Biochemist: The target is the SUKH-3 immunity protein of an Actinoplanes toxin-antitoxin system.

Its sequence: MSRHRNWDFAEQLLKVMFPGSTGLTIGGLAPTPHDIWRPFDIEEREDDEVLADLMAECSHLTGPVVVVNDASYTLEYGPHFVDAGRLQEFAESFAADFGSAFISGSMLFVAPATGDIVAADDENLIAHIKGRPAFTLSPHYVEVLDSGPGGPHS

The starting antibody Fv: VH: QVQLQQSGPGLVKPSQTLSLTCGISGDSITNENLIWNWLRQSPSRGLEWLGRTYYNDRWRNDYAVSMKSRITINPDTSRNQFSLQLNSVTPEDTAVYYCARASAVFFFSGHNYFDVWGRGTLVTVSS VL: QSVLTQPPSASGTPGQRVTISCSGSSSKSSRYYINWYQQVPGKPPKLLIYYNNPRASGVSDRFSGSKSGTSASLAISGLQSEDEADYYCEASSGSRRFGVFGGGTKLTVL

Here is the predicted structure of the unmutated complex.
């Protein structure tokens, strides 16, 4: 099927943050040096342990956050728009709201207002990445943030 | 539509190298949304994933841990095909070998499924 | 021991609904997506279901997939003689790239 409407918005945002990017992926944002990637055990730990540490990794994020996990693709929900202060609440309710685990092999958290990115690779790696801040607030962007996770009518 | 055409010998002697080739029609081996795999199937082991090759910024290979010491998978972009070489074969390597295409998720190459399969090649390892 | 356990056989009569299970042994199986394949004797596997639920192109709506926690199921409604085949589940192994298959279930249509 066609892409979720939030992909088009997220791609426009990405072009401001990373001119020349090819997608909202680790590889599409630009090659990153190996030394910014460090171990982050996802596979051997339970979801609540991983989530606690992941939220600590995201503690510097502010404002609206674009969240991508495996369900964004596999269940076609697209990217989620969540205020940084509600990230933990969003993650804890995700399974009940969407029917899949929030913690996945690949997760991306993008804060356009500051250009901050947290990326968790499916090889048990994590990195903090910096892009250009995106400063445009559109009514669509604000409305999507207020609706929380891509619910039945987003 | 996409088709995978397998070729290679069906009989290999113990200690020799098993070599198979998979030709791709209807798609490009360099398509970054696709992953090119080898699998095999035998009565004793069932379906086994052996390894894969794909292009994402550069050529990448992943091999099953049990096979790493003996396996090589090489792309050939000029012929739009990829090969399997399995060294030092024994009778336990007797199986039907399949090449298969997997679709990669746009953002990450993690989750996939094998949506196109070759017809299979029975390879018997026997003196 | 296999990460994915399937019953070795299943059976039904034409018109019945049959369910084939696929169980993971790890609590982390809730993170994985299950694909299902049909294999008619003498042919390669054919994709039926991917990512737990969606049907592959051209697959009858008599086939449906589901997953709850660590357990997944393939259901076949309105059973037909051509459904007699082997059925395999496979875990999508995004973080580890293992390609883990179940042992297969031989479905007999009586």
């Amino acid at each position: 099927m066609s892409r979720h409407r939030n992909w088009d918005f997220a791609e426009q945002l990405l072009k401001v943050m990373f001119p020349g990017s090819t997608g909202l992926t680790i590889g599409g944002l630009a090659p990153t040096p190996h030394d910014i990637w460090r171990p982050f055990d996802i596979e051997e730990r339970e979801d609540d342990e991983v989530l606690a540490d992941l939220m600590a990794e995201c503690s510097h994020l502010t404002g609206p956050v674009v969240v991508v996990n495996d369900a964004s693709y596999t269940l076609e929900y697209g990217p989620h728009f969540v205020d940084a202060g509600r990230l933990q609440e969003f993650a804890e309710s995700f399974a009940a709201d969407f029917g899949s685990a929030f913690i996945s092999g690949s997760m991306l958290f993008v804060a356009p207002a500051t250009g901050d990115i947290v990326a968790a690779d499916d090889e048990n790696l994590i990195a903090h990445i910096k892009g250009r801040p995106a400063f445009t607030l559109s009514p669509h962007y604000v409305e999507v943030l207020d609706s929380g996770p891509g619910g039945p009518h987003s | 539509q996409v088709q995978l055409q397998q070729s290679g010998p069906g009989l290999v002697k113990p200690s020799q190298t098993l070599s198979l080739t998979c030709g791709i029609s209807g798609d490009s081996i360099t398509n970054e949304n696709l992953i090119w795999n080898w699998l095999r199937q035998s009565p004793s082991r069932g379906l086994e994933w052996l390894g894969r090759t794909y292009y994402n910024d550069r050529w990448r290979n992943d091999y099953a841990v049990s096979m790493k010491s003996r396996i090589t998978i090489n792309p050939d972009t000029s012929r739009n095909q990829f090969s399997l070489q399995l060294n030092s074969v024994t009778p336990e390597d007797t199986a039907v070998y399949y090449c298969a295409r997997a679709s990669a998720v746009f953002f990450f190459s993690g989750h996939n499924y094998f949506d196109v399969w070759g017809r299979g090649t029975l390879v018997t390892v026997s003196s | 021991q296999s990460v994915l356990t399937q019953p070795p056989s299943a059976s039904g009569t034409p018109g019945q609904r049959v369910t084939i299970s696929c169980s993971g042994s790890s609590s982390k199986s809730s993170r994985y997506y299950i694909n299902w394949y049909q294999q008619v004797p003498g042919k390669p596997p054919k994709l039926l279901i991917y990512y737990n639920n969606p049907r592959a192109s051209g697959v009858s709506d008599r086939f449906s997939g589901s997953k709850s926690g660590t357990s997944a199921s393939l259901a076949i409604s309105g059973l037909q003689s051509e459904d007699e085949a082997d059925y395999y589940c496979e875990a999508s192994s995004g973080s580890r790239r293992f390609g883990v298959f179940g042992g297969g279930t031989k479905l007999t249509v009586l």

Where does the antibody sit?

Structural biologist: On an acidic stretch from E43 to D47 and a helical patch around D70, Y73 and T74. All structures and binding outcomes here are predictions, with no measurements behind them. Numbering runs sequentially along each chain; antibody residues carry VH or VL, and the rest are the target's.

Biochemist: The starting design is our first reference. VL Y33 hydrogen-bonds to T74 and lies against T74 and L75. Is VL Y33S predicted to bind worse?

Structural biologist: No, about equally, so the reference stays. Serine only grazes T74 and VH F108 leaves I26, but a new salt bridge from VL R96 to E43 may compensate.

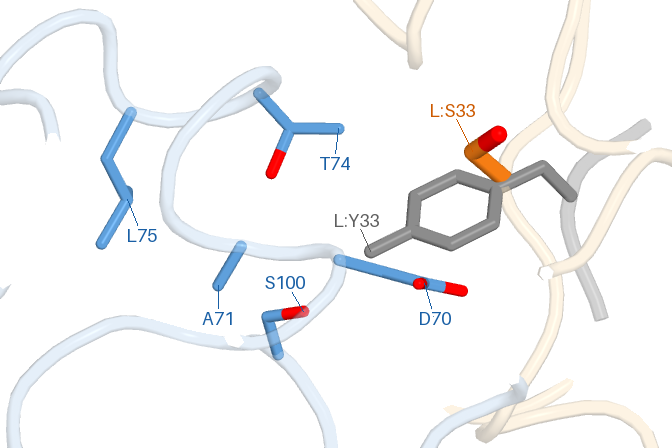
VL Y33S near T74 and L75, with the old side chain gray, the new one orange and target residues blue. Each close-up shows one of several predicted models, with close polar atoms joined by dashes; the discussion ignores those that don't recur across predictions.

Biochemist: VL Y51 rests on T74. Your verdict on VL Y51D: tighter, looser or the same?

Structural biologist: Far looser, by prediction, with no reliable placement. Aspartate probably sacrifices the ring's packing while bringing negative charge toward an acidic surface.

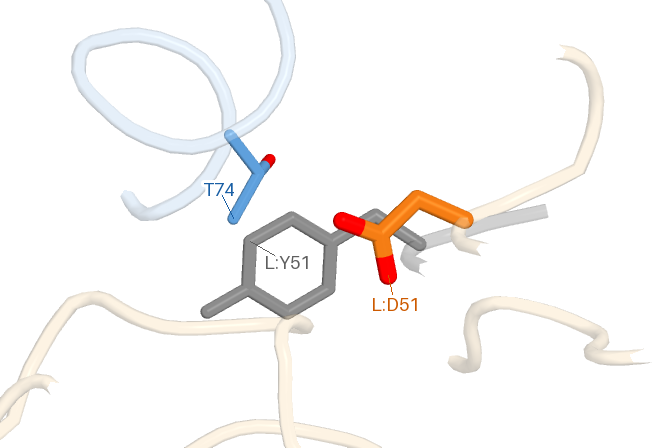
VL Y51D beside T74.

Biochemist: VH F106 touches Y73; VL K28 lies along E43 to R45 and pairs with E46; VL R97 has no stable partner. Do VH F106H, VL K28W and VL R97V make a better binder?

Structural biologist: No, a worse one is predicted. Its contacts are uncertain, but removing two positive charges could weaken attraction to this acidic site.

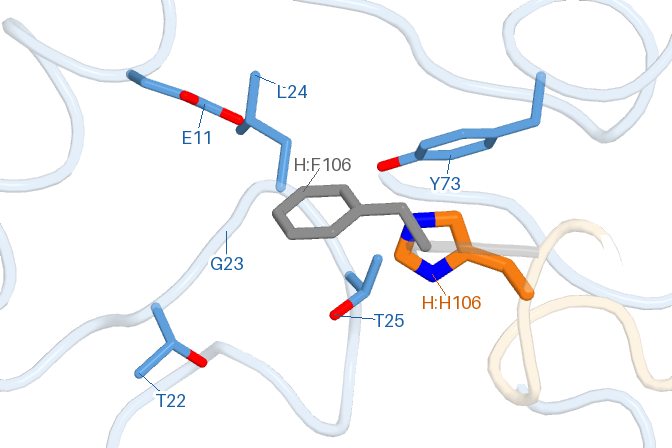
VH F106H near T25 and Y73.

Biochemist: Next come VH F107I, VH F108I and VL S27N. VH F107 makes no lasting contact, VH F108 meets I26 and S106, and VL S27 hydrogen-bonds to E46. Better, worse or the same?

Structural biologist: Worse in the model, with the pose unresolved. Branched isoleucine may fit poorly where a flat ring sat, though no single edit can be blamed.

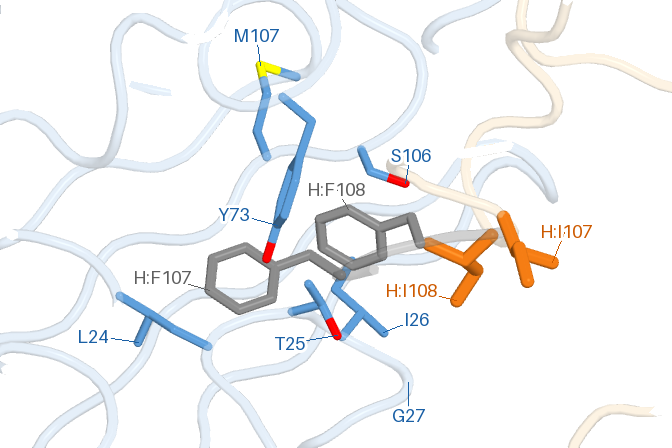
VH F108I and VH F107I near I26, Y73 and S106.

Biochemist: VH G110 skims D122, VL S27 bonds to E46, and VL R31 holds D47 and the backbone of I42 and R45. With VH G110S, VL S27P and VL R31P, does the variant bind less well?

Structural biologist: Yes, far less well, as computed. No dependable pose emerges, but proline cannot supply those side-chain bonds, and two could distort CDR-L1.

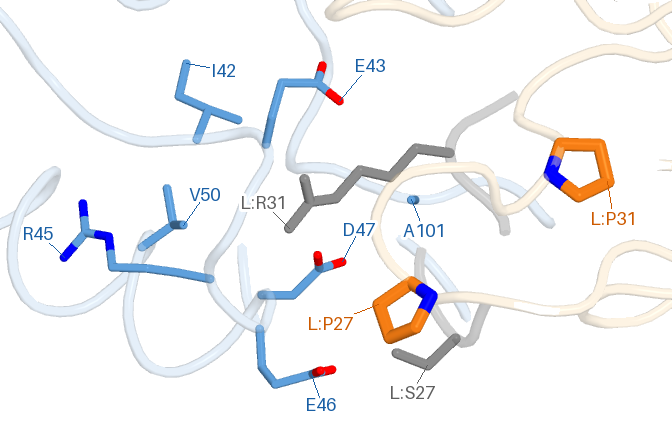
VL R31P and VL S27P, laid onto the earlier design's pose, near I42, R45, E46 and D47.

Biochemist: VH F106V, VL S27G and VL R31K alter the contacts with Y73, E46 and D47, respectively. Is binding expected to be worse?

Structural biologist: Yes, worse, and the geometry is unclear. Lysine keeps the charge but lacks arginine's spread of hydrogen-bond donors, one possible cause among the three edits.

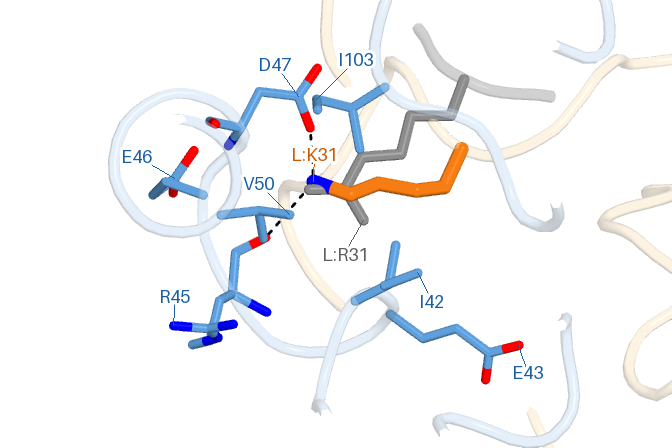
VL R31K near I42, R45 and D47.

Biochemist: VL K28 pairs with E46, while VL Y33 hydrogen-bonds to T74 and VL S95 to E43. Your verdict on VL K28R, VL Y33H and VL S95T?

Structural biologist: Looser predicted binding, with no trustworthy contacts to inspect. The edits are fairly conservative, so exact shape may matter at one or more positions.

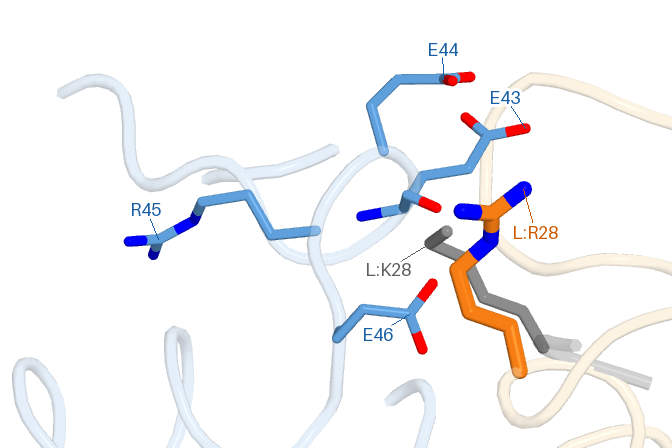
VL K28R beside E43, E44, R45 and E46.

Biochemist: VH H111 hydrogen-bonds to D70 and nestles against D70 and T74. Does VH H111K improve the binder?

Structural biologist: No, it is predicted to be worse, and its placement is uncertain. Histidine's compact ring probably offers a bonding geometry that a flexible positive charge cannot replace.

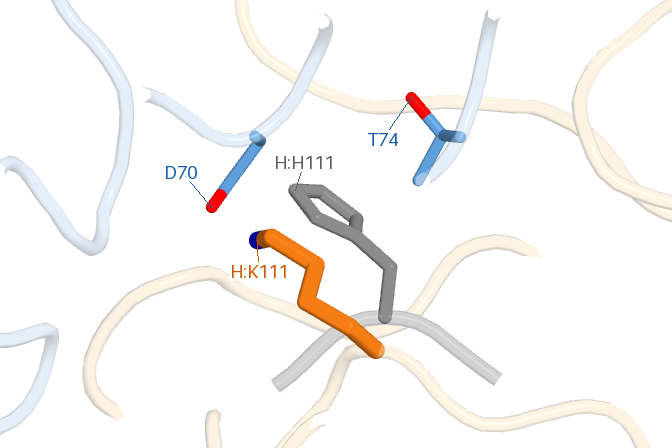
VH H111K beside D70 and T74.

Biochemist: VH F106S alone replaces a ring resting on Y73. Is it better, worse or the same as the reference?

Structural biologist: Better by prediction, so it becomes the reference. Serine still touches Y73, suggesting the bulky ring is unnecessary, though that contact doesn't explain the gain.

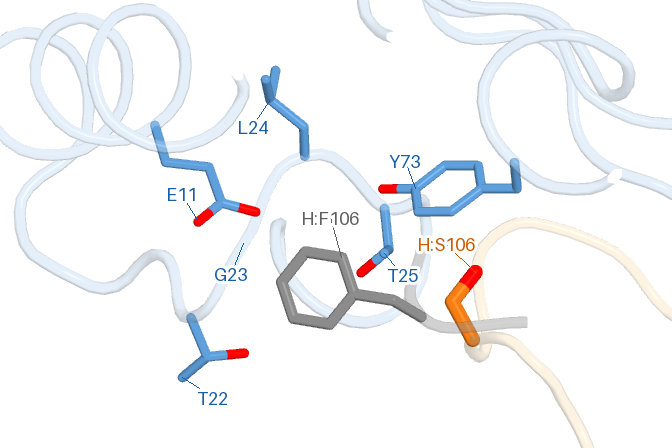
VH F106S near T25 and Y73.

Biochemist: In this reference, VL Y33 lies against D70, T74 and L75, hydrogen-bonding to T74 and the A71 backbone. VL S30 brushes D47 and A101, and VL G94 brushes D122. Do VL S30K, VL Y33F and VL G94R weaken binding?

Structural biologist: Yes, in the model. Phenylalanine keeps the packing without the hydrogen bonds, lysine grazes only A101, and arginine reaches D122, while VL K28 leaves R45. The losses may outweigh the added contact.

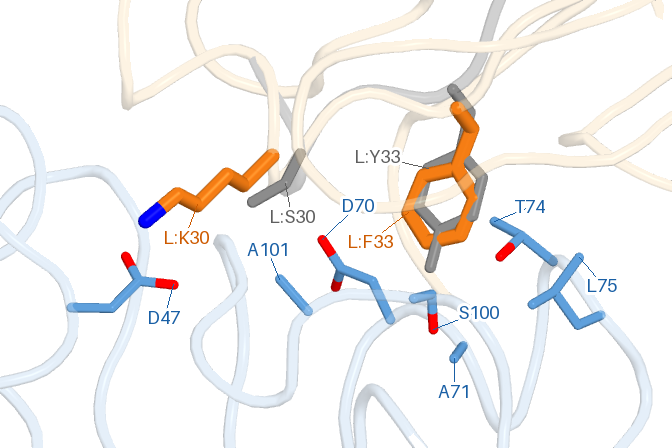
VL Y33F and VL S30K near D47, A71, T74 and A101.

Biochemist: VH S106 touches Y73, VL Y33 holds the helical patch, and VL F98 has no regular partner. Will VH S106I, VL Y33H and VL F98L make binding worse?

Structural biologist: Yes, far worse, the prediction says, without settling on a pose. Histidine may not span tyrosine's contacts, but the other edits could contribute.

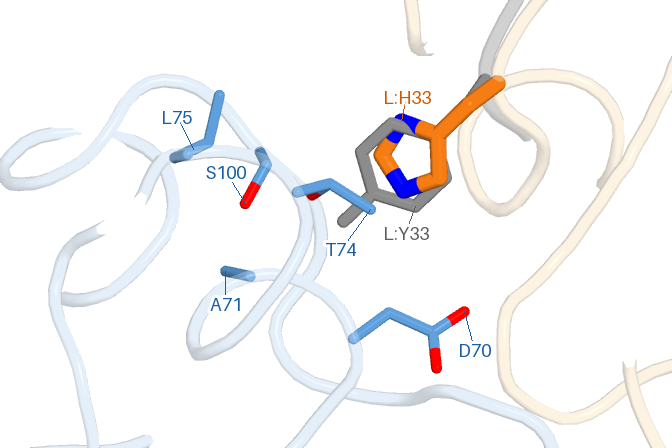
VL Y33H near D70, A71, T74 and L75.

Biochemist: VL P54 makes no consistent contact. Is VL P54K tighter, looser or the same?

Structural biologist: About the same, as computed, so it isn't kept. Lysine pairs with E76 and VH F107 gains Y73, perhaps offset by VH F108 leaving T25 and VL K28 leaving E43.

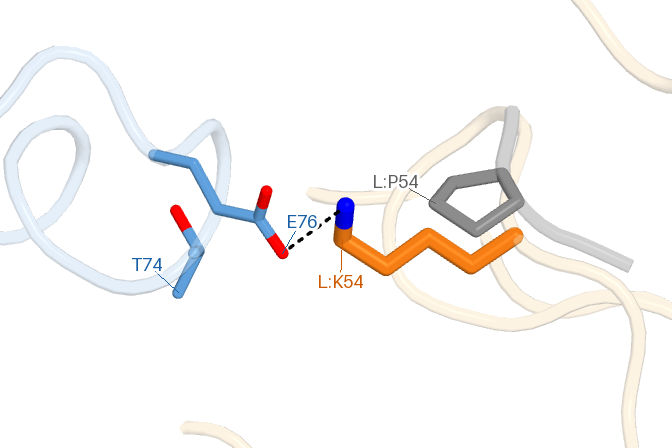
VL P54K near T74 and E76.

Biochemist: Back to VL Y51, against T74. Does VL Y51L make a better binder?

Structural biologist: No, a far worse one by prediction, with no clear pose. Since aspartate also fares badly, the position seems to need tyrosine's shape, beyond mere hydrophobicity.

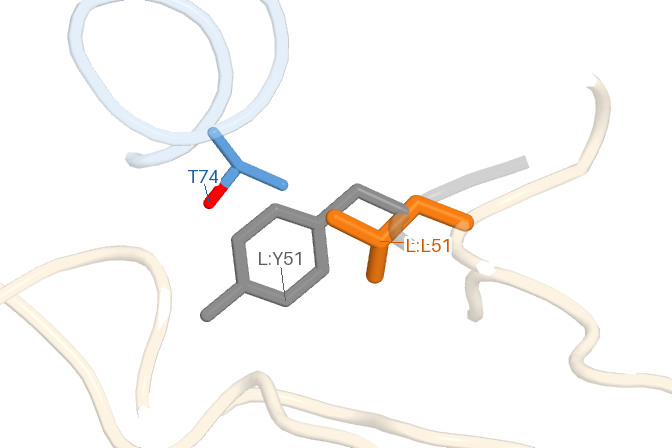
VL Y51L beside T74.

Biochemist: VH S109 lightly contacts D70, S106 and D122. Is VH S109K better, worse or the same?

Structural biologist: About the same in the model, and the reference stands. Its hydrogen bond to D122 involves backbone, so the added charge apparently contributes little.

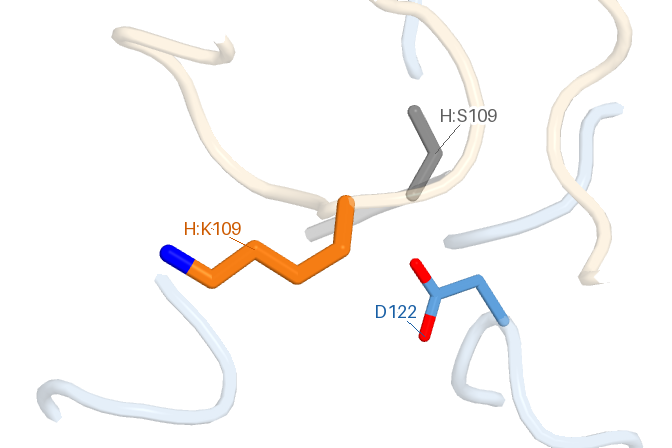
VH S109K near D122, with the old binder laid onto the new pose.

Biochemist: VH E32 has no firm contact, VH F107 skims T25 and G27, and VH G110 has a backbone hydrogen bond with D122. Does combining VH E32S, VH F107D and VH G110S weaken binding?

Structural biologist: No, predicted binding improves, and all three join the reference. VH S110 hydrogen-bonds to D122; the other two have no stable partners. VL R31 gains A101, while VH V105 loses Y73 and VL K28 loses E43 and E46. CDR-H3 may sit more favorably, but the credit cannot be divided.

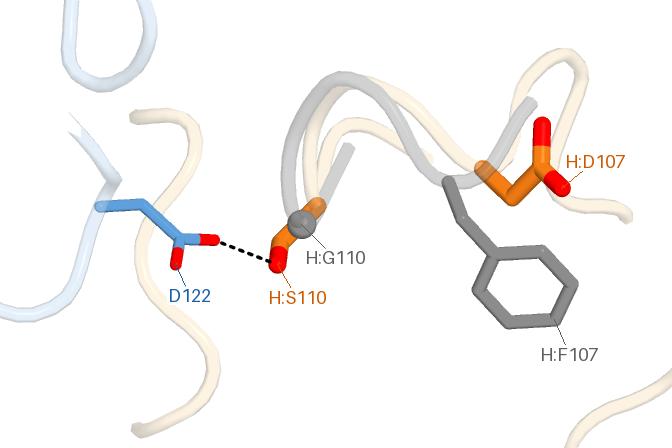
VH F107D and VH G110S, with D122.

Biochemist: VL S29 has no persistent target contact. Is VL S29A expected to bind worse?

Structural biologist: No, better, and it is kept. Alanine has no steady partner either, though VL R96 now meets E123. An indirect effect on loop shape is plausible, but the contacts don't establish it.

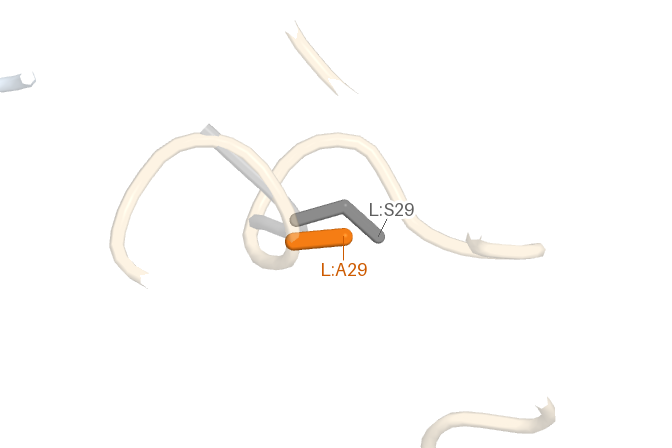
VL S29A, with no target residue close enough to draw.

Biochemist: Which design is best overall?

Structural biologist: The one carrying VH E32S, VH F106S, VH F107D, VH G110S and VL S29A. It is predicted to bind far better than the start, with moderate confidence in its interface.

Its sequence: VH: QVQLQQSGPGLVKPSQTLSLTCGISGDSITNSNLIWNWLRQSPSRGLEWLGRTYYNDRWRNDYAVSMKSRITINPDTSRNQFSLQLNSVTPEDTAVYYCARASAVSDFSSHNYFDVWGRGTLVTVSS VL: QSVLTQPPSASGTPGQRVTISCSGSSSKASRYYINWYQQVPGKPPKLLIYYNNPRASGVSDRFSGSKSGTSASLAISGLQSEDEADYYCEASSGSRRFGVFGGGTKLTVL

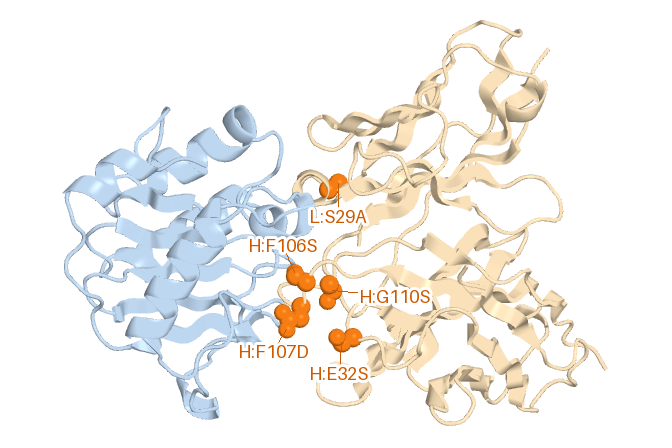
The final complex, target pale blue and binder pale orange, with side chains that differ from the start as orange spheres.

Biochemist: What does this target want from a binder?

Structural biologist: The predictions favor well-placed positive charges and hydrogen-bond donors facing its acids. In the final model, VL R31 holds D47 and nearby backbone, VL S27 and VL K28 both engage E46, VL R97 pairs with E43, and VL R96 with D122 and E123.

They favor rings around the helical patch, most clearly VL Y51 on T74 and VH H111 on D70. VH F108 packs broadly among V68, Y73, M107 and L108, though it is never edited alone. VL Y33 also packs on the patch, yet serine there is tolerated in the starting design. Small residues suit VH 106 and VL 29, and serine at VH 110 supplies a hydrogen bond to D122.

They argue against replacing VL Y51 or VH H111 and, less directly, against prolines or lost polar contacts in CDR-L1. Simply adding lysine brings no predicted gain, even when it forms a salt bridge.